A cysteine lies among the charged and polar side chains of a largely helical site on the target, a HEPN domain-containing protein from Ignatzschineria. A 79-residue minibinder is modelled against this surface.

Target sequence: MAVKSIDFLNFAEDLFKSASREIEYRNVVSRSYYSSLHLINSFVLNAPKKQQNLINYLCDTKEHLNEKVDSKTLRSFGLRLEQQRRNRVKADYYLHRHLSSYEAKNALKEAKICRALLEKEEDKNI

Starting binder sequence: MTKEEAAKEFNRLLRKLRRAIRKYNRNFNSDDGSKYRKSVSDALAEIYDFLSTLDYLDITDLYYSSVSDVLDEAVDDDQ

Predicted complex (target, then binder):
Amino acid sequence: MAVKSIDFLNFAEDLFKSASREIEYRNVVSRSYYSSLHLINSFVLNAPKKQQNLINYLCDTKEHLNEKVDSKTLRSFGLRLEQQRRNRVKADYYLHRHLSSYEAKNALKEAKICRALLEKEEDKNI
Amino acid sequence: MTKEEAAKEFNRLLRKLRRAIRKYNRNFNSDDGSKYRKSVSDALAEIYDFLSTLDYLDITDLYYSSVSDVLDEAVDDDQ
Repeated sequence: MAVKSIDFLNFAEDLFKSASREIEYRNVVSRSYYSSLHLINSFVLNAPKKQQNLINYLCDTKEHLNEKVDSKTLRSFGLRLEQQRRNRVKADYYLHRHLSSYEAKNALKEAKICRALLEKEEDKNI
Repeated sequence: MTKEEAAKEFNRLLRKLRRAIRKYNRNFNSDDGSKYRKSVSDALAEIYDFLSTLDYLDITDLYYSSVSDVLDEAVDDDQ
């Protein structure tokens, strides 16, 4: 049995609804990020495998040849994903910092908006 | 912090982000492209750090929508 990118977001949302401890909010942030990462990775036709992570490909490529949408749109997704990654790094690695339920709520929103925008781009291709 | 003070600070940070994005898009072909990307990332991080301090105001949905609109403007140079 396999998972899809939406499964990470659904898990994060369900966890948030029951969450009361900081570790739970940290996991909401982390799973929200990975939902967006896997979603965007599956959408991008030329996702890097070895040399450059996805964010760098989206943000730093001058012209994204053979992609479904233009480079400005892909750079916007890259910038959004980079911010979500910053939040995840705090959640996963900065154990001494405080992470609030509102940070987790915001991370869920970022991931939901990112998904909605990508789905809108996919609808344009129908 | 009051809602009025929060709104003023948010709008200042949002203008900073908008300027950074415009420079990033306009200078993408320059030798200094990574400098402009970093400026956007830092401005965006500053906004989200600020928003995390406003949990008691129950206003983050509106501000979040505004940030998303500015990020969408990254597609258009002439906003």

All structures and binding effects described here are computed predictions, not experimental observations.

In the starting complex, that cysteine, target Cys59, accepts a backbone hydrogen bond from binder Tyr24 and touches binder Phe28 and Arg37. The binder's second helix runs past target Leu79, Glu82 and Gln83, while its third meets target Arg80. Each variant is built on and compared with the current lead, the best design so far.

## Variant 1: R37Q/Y64E

If the binder acquires R37Q/Y64E, the complex is predicted to be far less stable. In helix 2, binder Arg37 originally hydrogen-bonds to target Asn56 and forms salt bridges with Asp60 and Glu82; in helix 3, binder Tyr64 rests against target Glu110. The variant cannot be placed reliably on the target, and neither substitution can be blamed alone. Both are discarded.

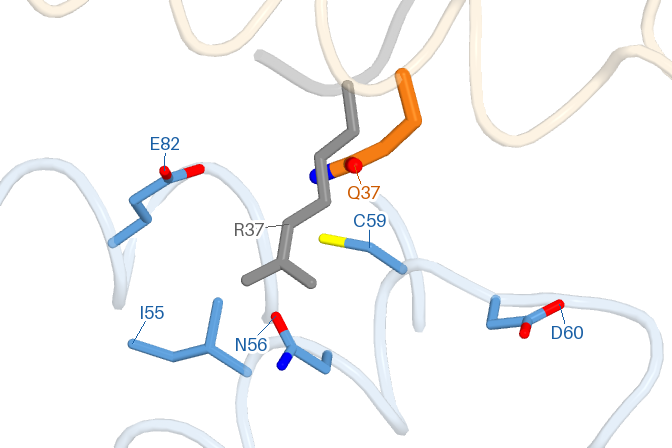
R37Q, with the old side chain in gray, the new one in orange and target residues, including Asn56, Cys59, Asp60 and Glu82, in blue. Only one of the repeated predictions is pictured each time, with dashes for its possible hydrogen bonds; the text counts only contacts that most of the models share.

## Variant 2: L57P

The computed effect of L57P on binding is strongly favorable. Binder Leu57, in the loop between helices 2 and 3, has no persistent target contact, whereas proline lies against target Tyr102. Binder Tyr48 also exchanges its contact with target Glu110 for a hydrogen bond to Asn106. Proline restricts the backbone and may hold the loop against the aromatic ring. This variant becomes the current lead.

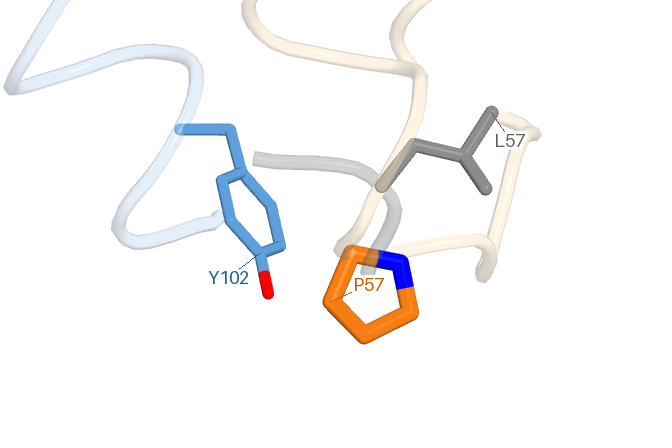
L57P beside target Tyr102.

## Variant 3: L71A

L71A is expected to weaken the complex. Binder Leu71, in helix 3, leans on target Arg80, which alanine scarcely reaches. Arginine's hydrocarbon stem offers a packing surface, and losing that contact plausibly outweighs a new salt bridge between binder Asp49 and target Arg97. Leucine stays.

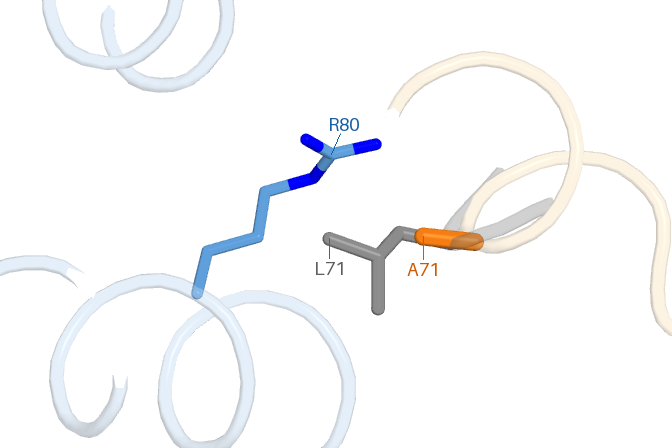
L71A beside target Arg80.

## Variant 4: R37E

In silico, R37E should lower affinity sharply. Binder Arg37 pairs with target Asp60 and Glu82, whereas the glutamate variant yields no dependable binding geometry. Repulsion between the new carboxylate and those acidic residues is a likely cause. The substitution is dropped.

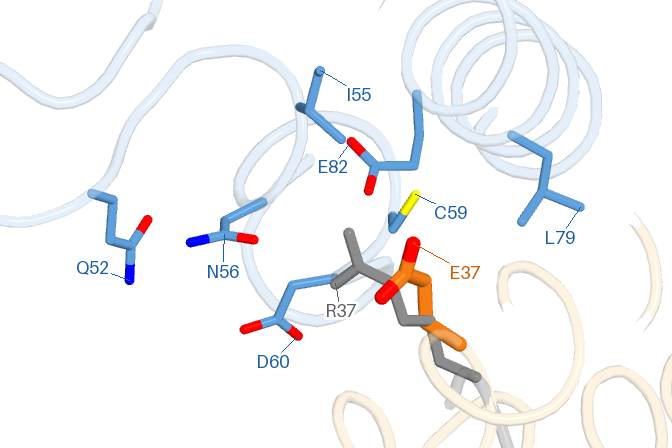
R37E near target Asn56, Cys59, Asp60 and Glu82.

## Variant 5: R37M

According to the prediction, the R37M variant binds far worse than the current lead. Methionine touches target Cys59, Leu79 and Glu82 but replaces neither arginine's salt bridges nor its hydrogen bond. Binder Tyr24 also loses its bond to the target backbone. Nonpolar contact seems a poor exchange at this acidic patch, and arginine remains.

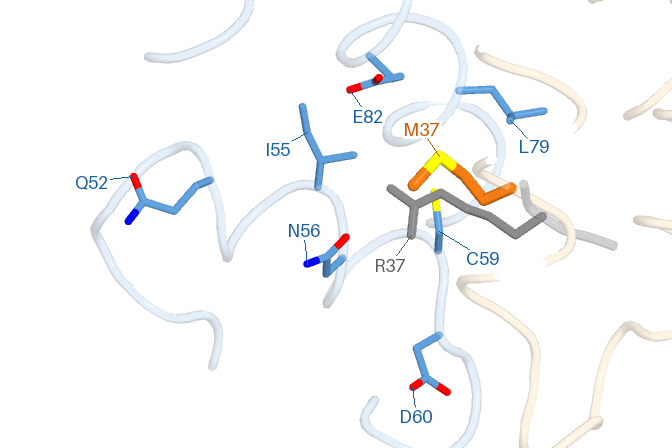
R37M near target Cys59, Leu79 and Glu82.

## Variant 6: T60I

The modelled outcome of T60I is a gain in binding. At this helix 3 position, both threonine and isoleucine contact target Tyr102, but isoleucine presents a larger, wholly nonpolar surface that probably suits the ring better. Binder Asp55 also gains a hydrogen bond to the same tyrosine. T60I joins L57P in the current lead.

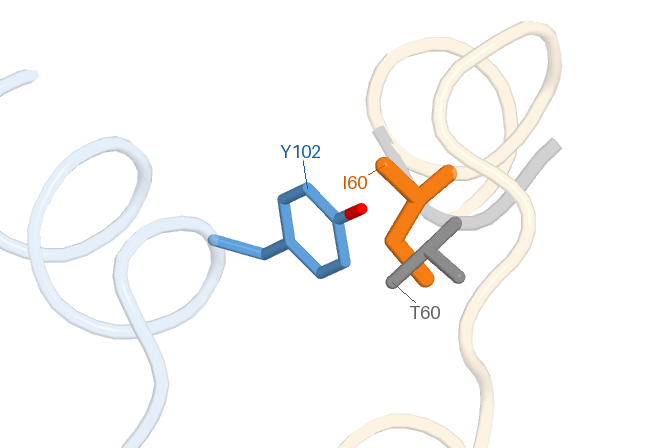
T60I beside target Tyr102.

## Variant 7: R37E revisited

If this updated binder acquires R37E, the predicted complex is much less stable. Glutamate keeps contact with target Cys59 but loses arginine's bonds to Asn56, Asp60 and Glu82. New links from binder Ser41 and Asp42 to target Arg86 do not compensate, again suggesting a charge mismatch. The current lead stands.

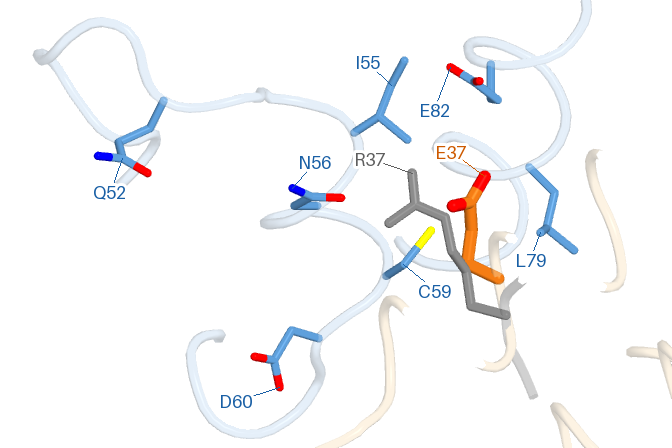
R37E among target Asn56, Cys59, Asp60 and Glu82.

## Variant 8: L44Q

For L44Q, the computed effect on binding is essentially neutral. Like leucine at this helix 2 position, glutamine lies against target Gln83, and it adds a hydrogen bond to the backbone of target Leu79. The cost of stripping water from the amide may cancel that gain. Leucine is retained.

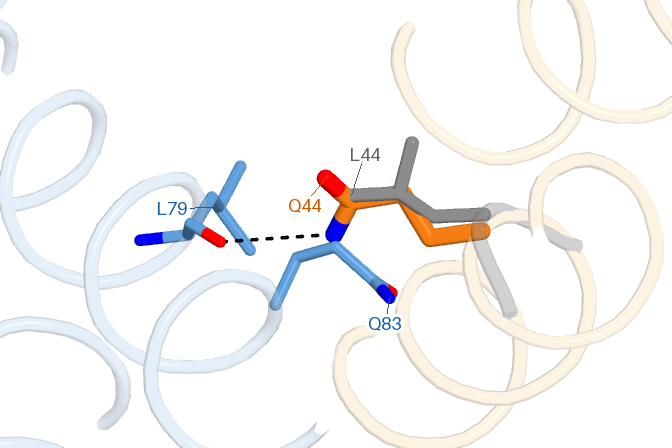
L44Q beside target Leu79 and Gln83.

## Variant 9: V75I

V75I is expected to leave binding about unchanged. Binder Val75, late in helix 3, touches target Lys72 and Thr73, while isoleucine meets Ser76 instead. The extra carbon appears to relocate the contact without improving it, and valine stays.

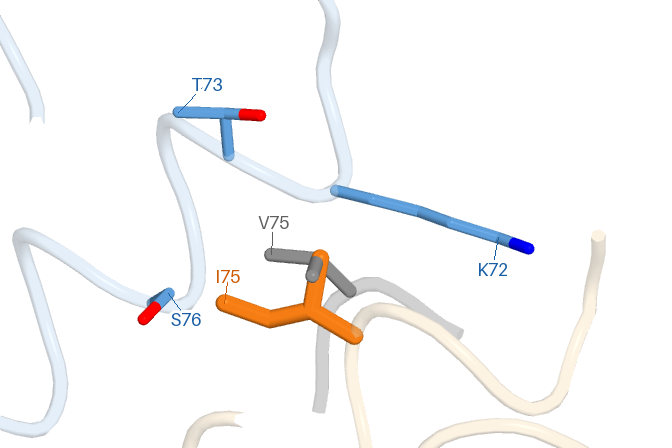
V75I near target Lys72, Thr73 and Ser76.

## Variant 10: S52R/D61W

In silico, S52R/D61W should reduce affinity greatly. Binder Ser52, in helix 2, touches target Glu103; arginine forms a salt bridge there but also approaches the positive charge of target Lys90. Binder Asp61, in helix 3, has a salt bridge with target Lys105, which tryptophan exchanges for packing against that lysine and Tyr102. Binder Asp55 loses its hydrogen bond to the tyrosine. Repulsion or crowding could contribute, but the two substitutions are not separated, and neither is kept.

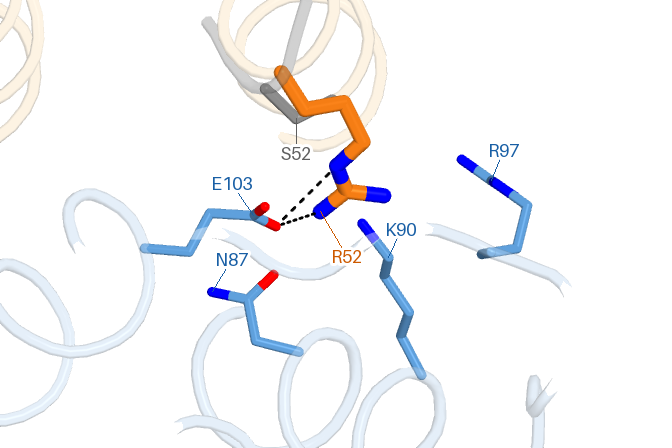
S52R near target Asn87, Lys90, Arg97 and Glu103.

## Variant 11: R37W

The prediction has the R37W variant binding far less well than the current lead. Tryptophan spreads across target Ile55, Asn56, Cys59 and Glu82 without reproducing arginine's polar bonds, and binder Leu44 loses contact with target Gln83. Broad coverage apparently cannot replace matching chemistry here, so the variant is set aside.

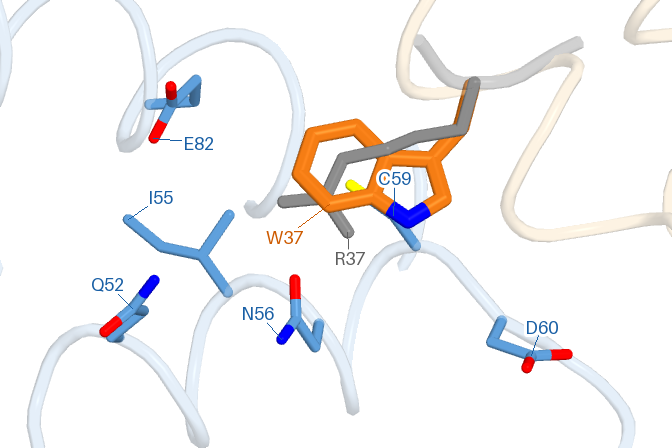
R37W near target Ile55, Asn56, Cys59 and Glu82.

## Variant 12: D61Q

The predicted outcome of D61Q is no real change in binding. Glutamine preserves aspartate's contact with target Lys105 but gives up the salt bridge. That bridge therefore seems dispensable, and its loss alone is unlikely to explain the S52R/D61W result. Aspartate remains.

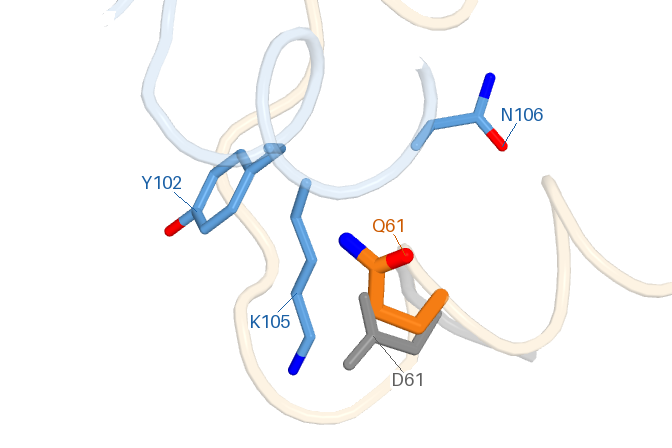
D61Q near target Tyr102, Lys105 and Asn106.

## Variant 13: D31S

With D31S in the binder, the modelled complex is about as stable as before. Binder Asp31, in a loop, only grazes target Lys62, and serine makes no lasting contact. There is probably little to lose here, and the current lead is unchanged.

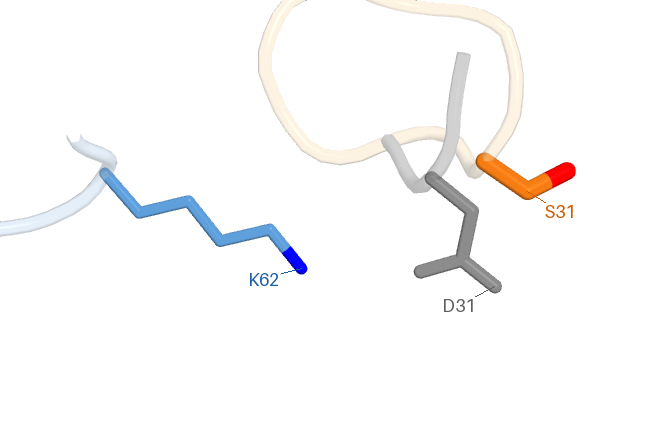
D31S near target Lys62.

## Variant 14: R37Y

The computed effect of R37Y on binding is unfavorable. Tyrosine retains contact with target Cys59 but lacks arginine's bonds to Asn56, Asp60 and Glu82. New hydrogen bonds, from binder Asn25 to target Arg75 and from the backbone of binder Phe28 to target Thr61, may soften the loss. Tyrosine is not adopted.

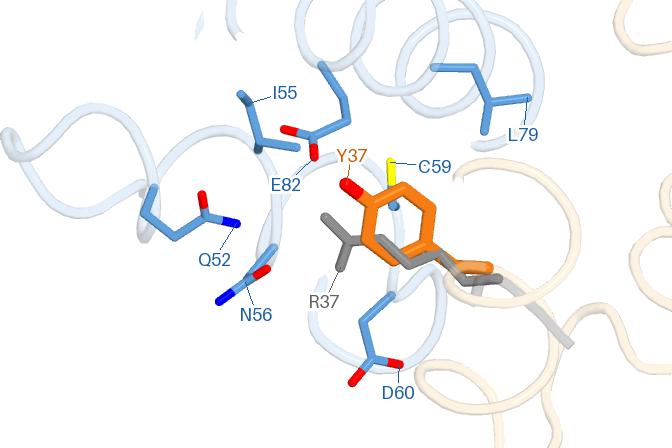
R37Y near target Asn56, Cys59, Asp60 and Glu82.

## Variant 15: S41K

S41K is expected to make little difference to binding. Binder Ser41, in helix 2, hydrogen-bonds to target Glu82; lysine rests against that glutamate without forming a salt bridge. Gains elsewhere, including a bridge from binder Asp49 to target Arg86, may offset the missing bond. Serine stays.

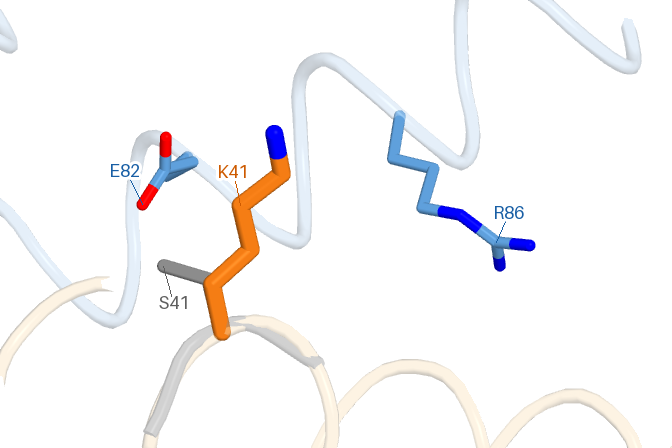
S41K beside target Glu82 and Arg86.

## Variant 16: R37H/A45K

In silico, R37H/A45K should raise affinity. Histidine gives up arginine's salt bridges and its bond to target Asn56, but still touches Cys59 and hydrogen-bonds to Glu82. Further along helix 2, lysine contacts target Arg86, as alanine does. Binder Asn25 gains a hydrogen bond to target Arg75, and binder Phe28 reaches target Ser71 and Lys72. Keeping a polar partner for Glu82 may matter, although neither substitution is tested alone. Both enter the current lead.

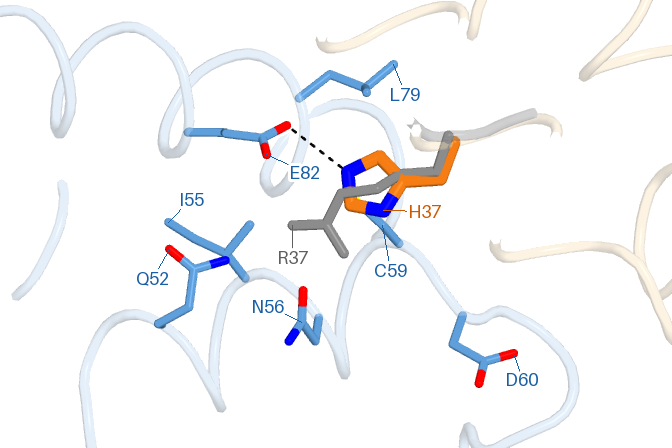
R37H near target Asn56, Cys59, Asp60 and Glu82.

## Variant 17: L71I

According to the prediction, the L71I variant binds much more weakly than the current lead. Isoleucine contacts target Leu79 instead of Arg80, the binder shifts on the target, and binder Asn29 loses hydrogen bonds to target Thr61 and Lys62. Branching closer to the backbone may prevent the fit that leucine achieves. Leucine is kept.

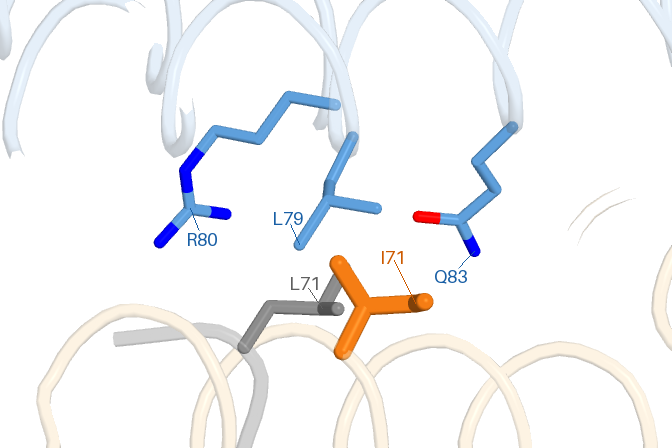
L71I near target Leu79, Arg80 and Gln83.

## The resulting design

The best design overall is variant 16, which carries R37H/A45K/L57P/T60I. Its interface is modelled with confidence, and it is predicted to bind far better than the starting design.

Final binder sequence: MTKEEAAKEFNRLLRKLRRAIRKYNRNFNSDDGSKYHKSVSDALKEIYDFLSTLDYPDIIDLYYSSVSDVLDEAVDDDQ

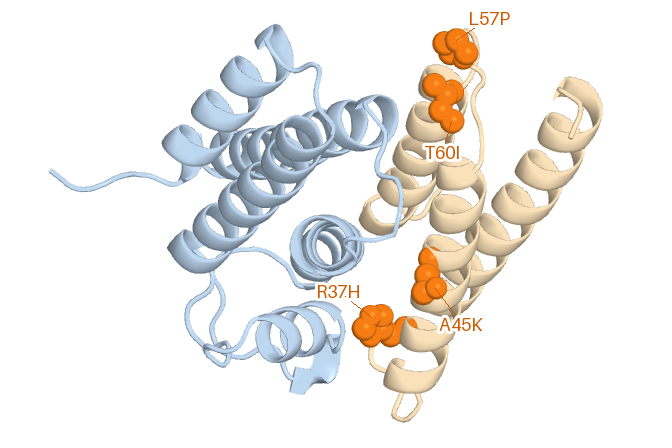
The final complex, with the target in pale blue, the binder in pale orange and the R37H/A45K/L57P/T60I side chains as orange spheres.

## What the target favors

The predictions favor nonpolar contact with target Tyr102, supplied by binder Pro57 and Ile60 alongside a hydrogen bond from Asp55. At target Arg80 they favor leucine at binder position 71 over both shorter alanine and differently branched isoleucine, with binder Ser68 and Asp72 providing polar partners. Binder Tyr24, Phe28 and Tyr48 add aromatic contacts, although their importance is untested.

Binder position 37 fares best with a side chain that touches target Cys59 and bonds to Glu82: arginine, or histidine when accompanied by Lys45. The predictions disfavor glutamate, methionine, tryptophan and tyrosine there, as well as the pairs R37Q/Y64E and S52R/D61W. Binder positions 31, 41, 44, 61 and 75 each tolerate the single substitution tried, without a predicted gain.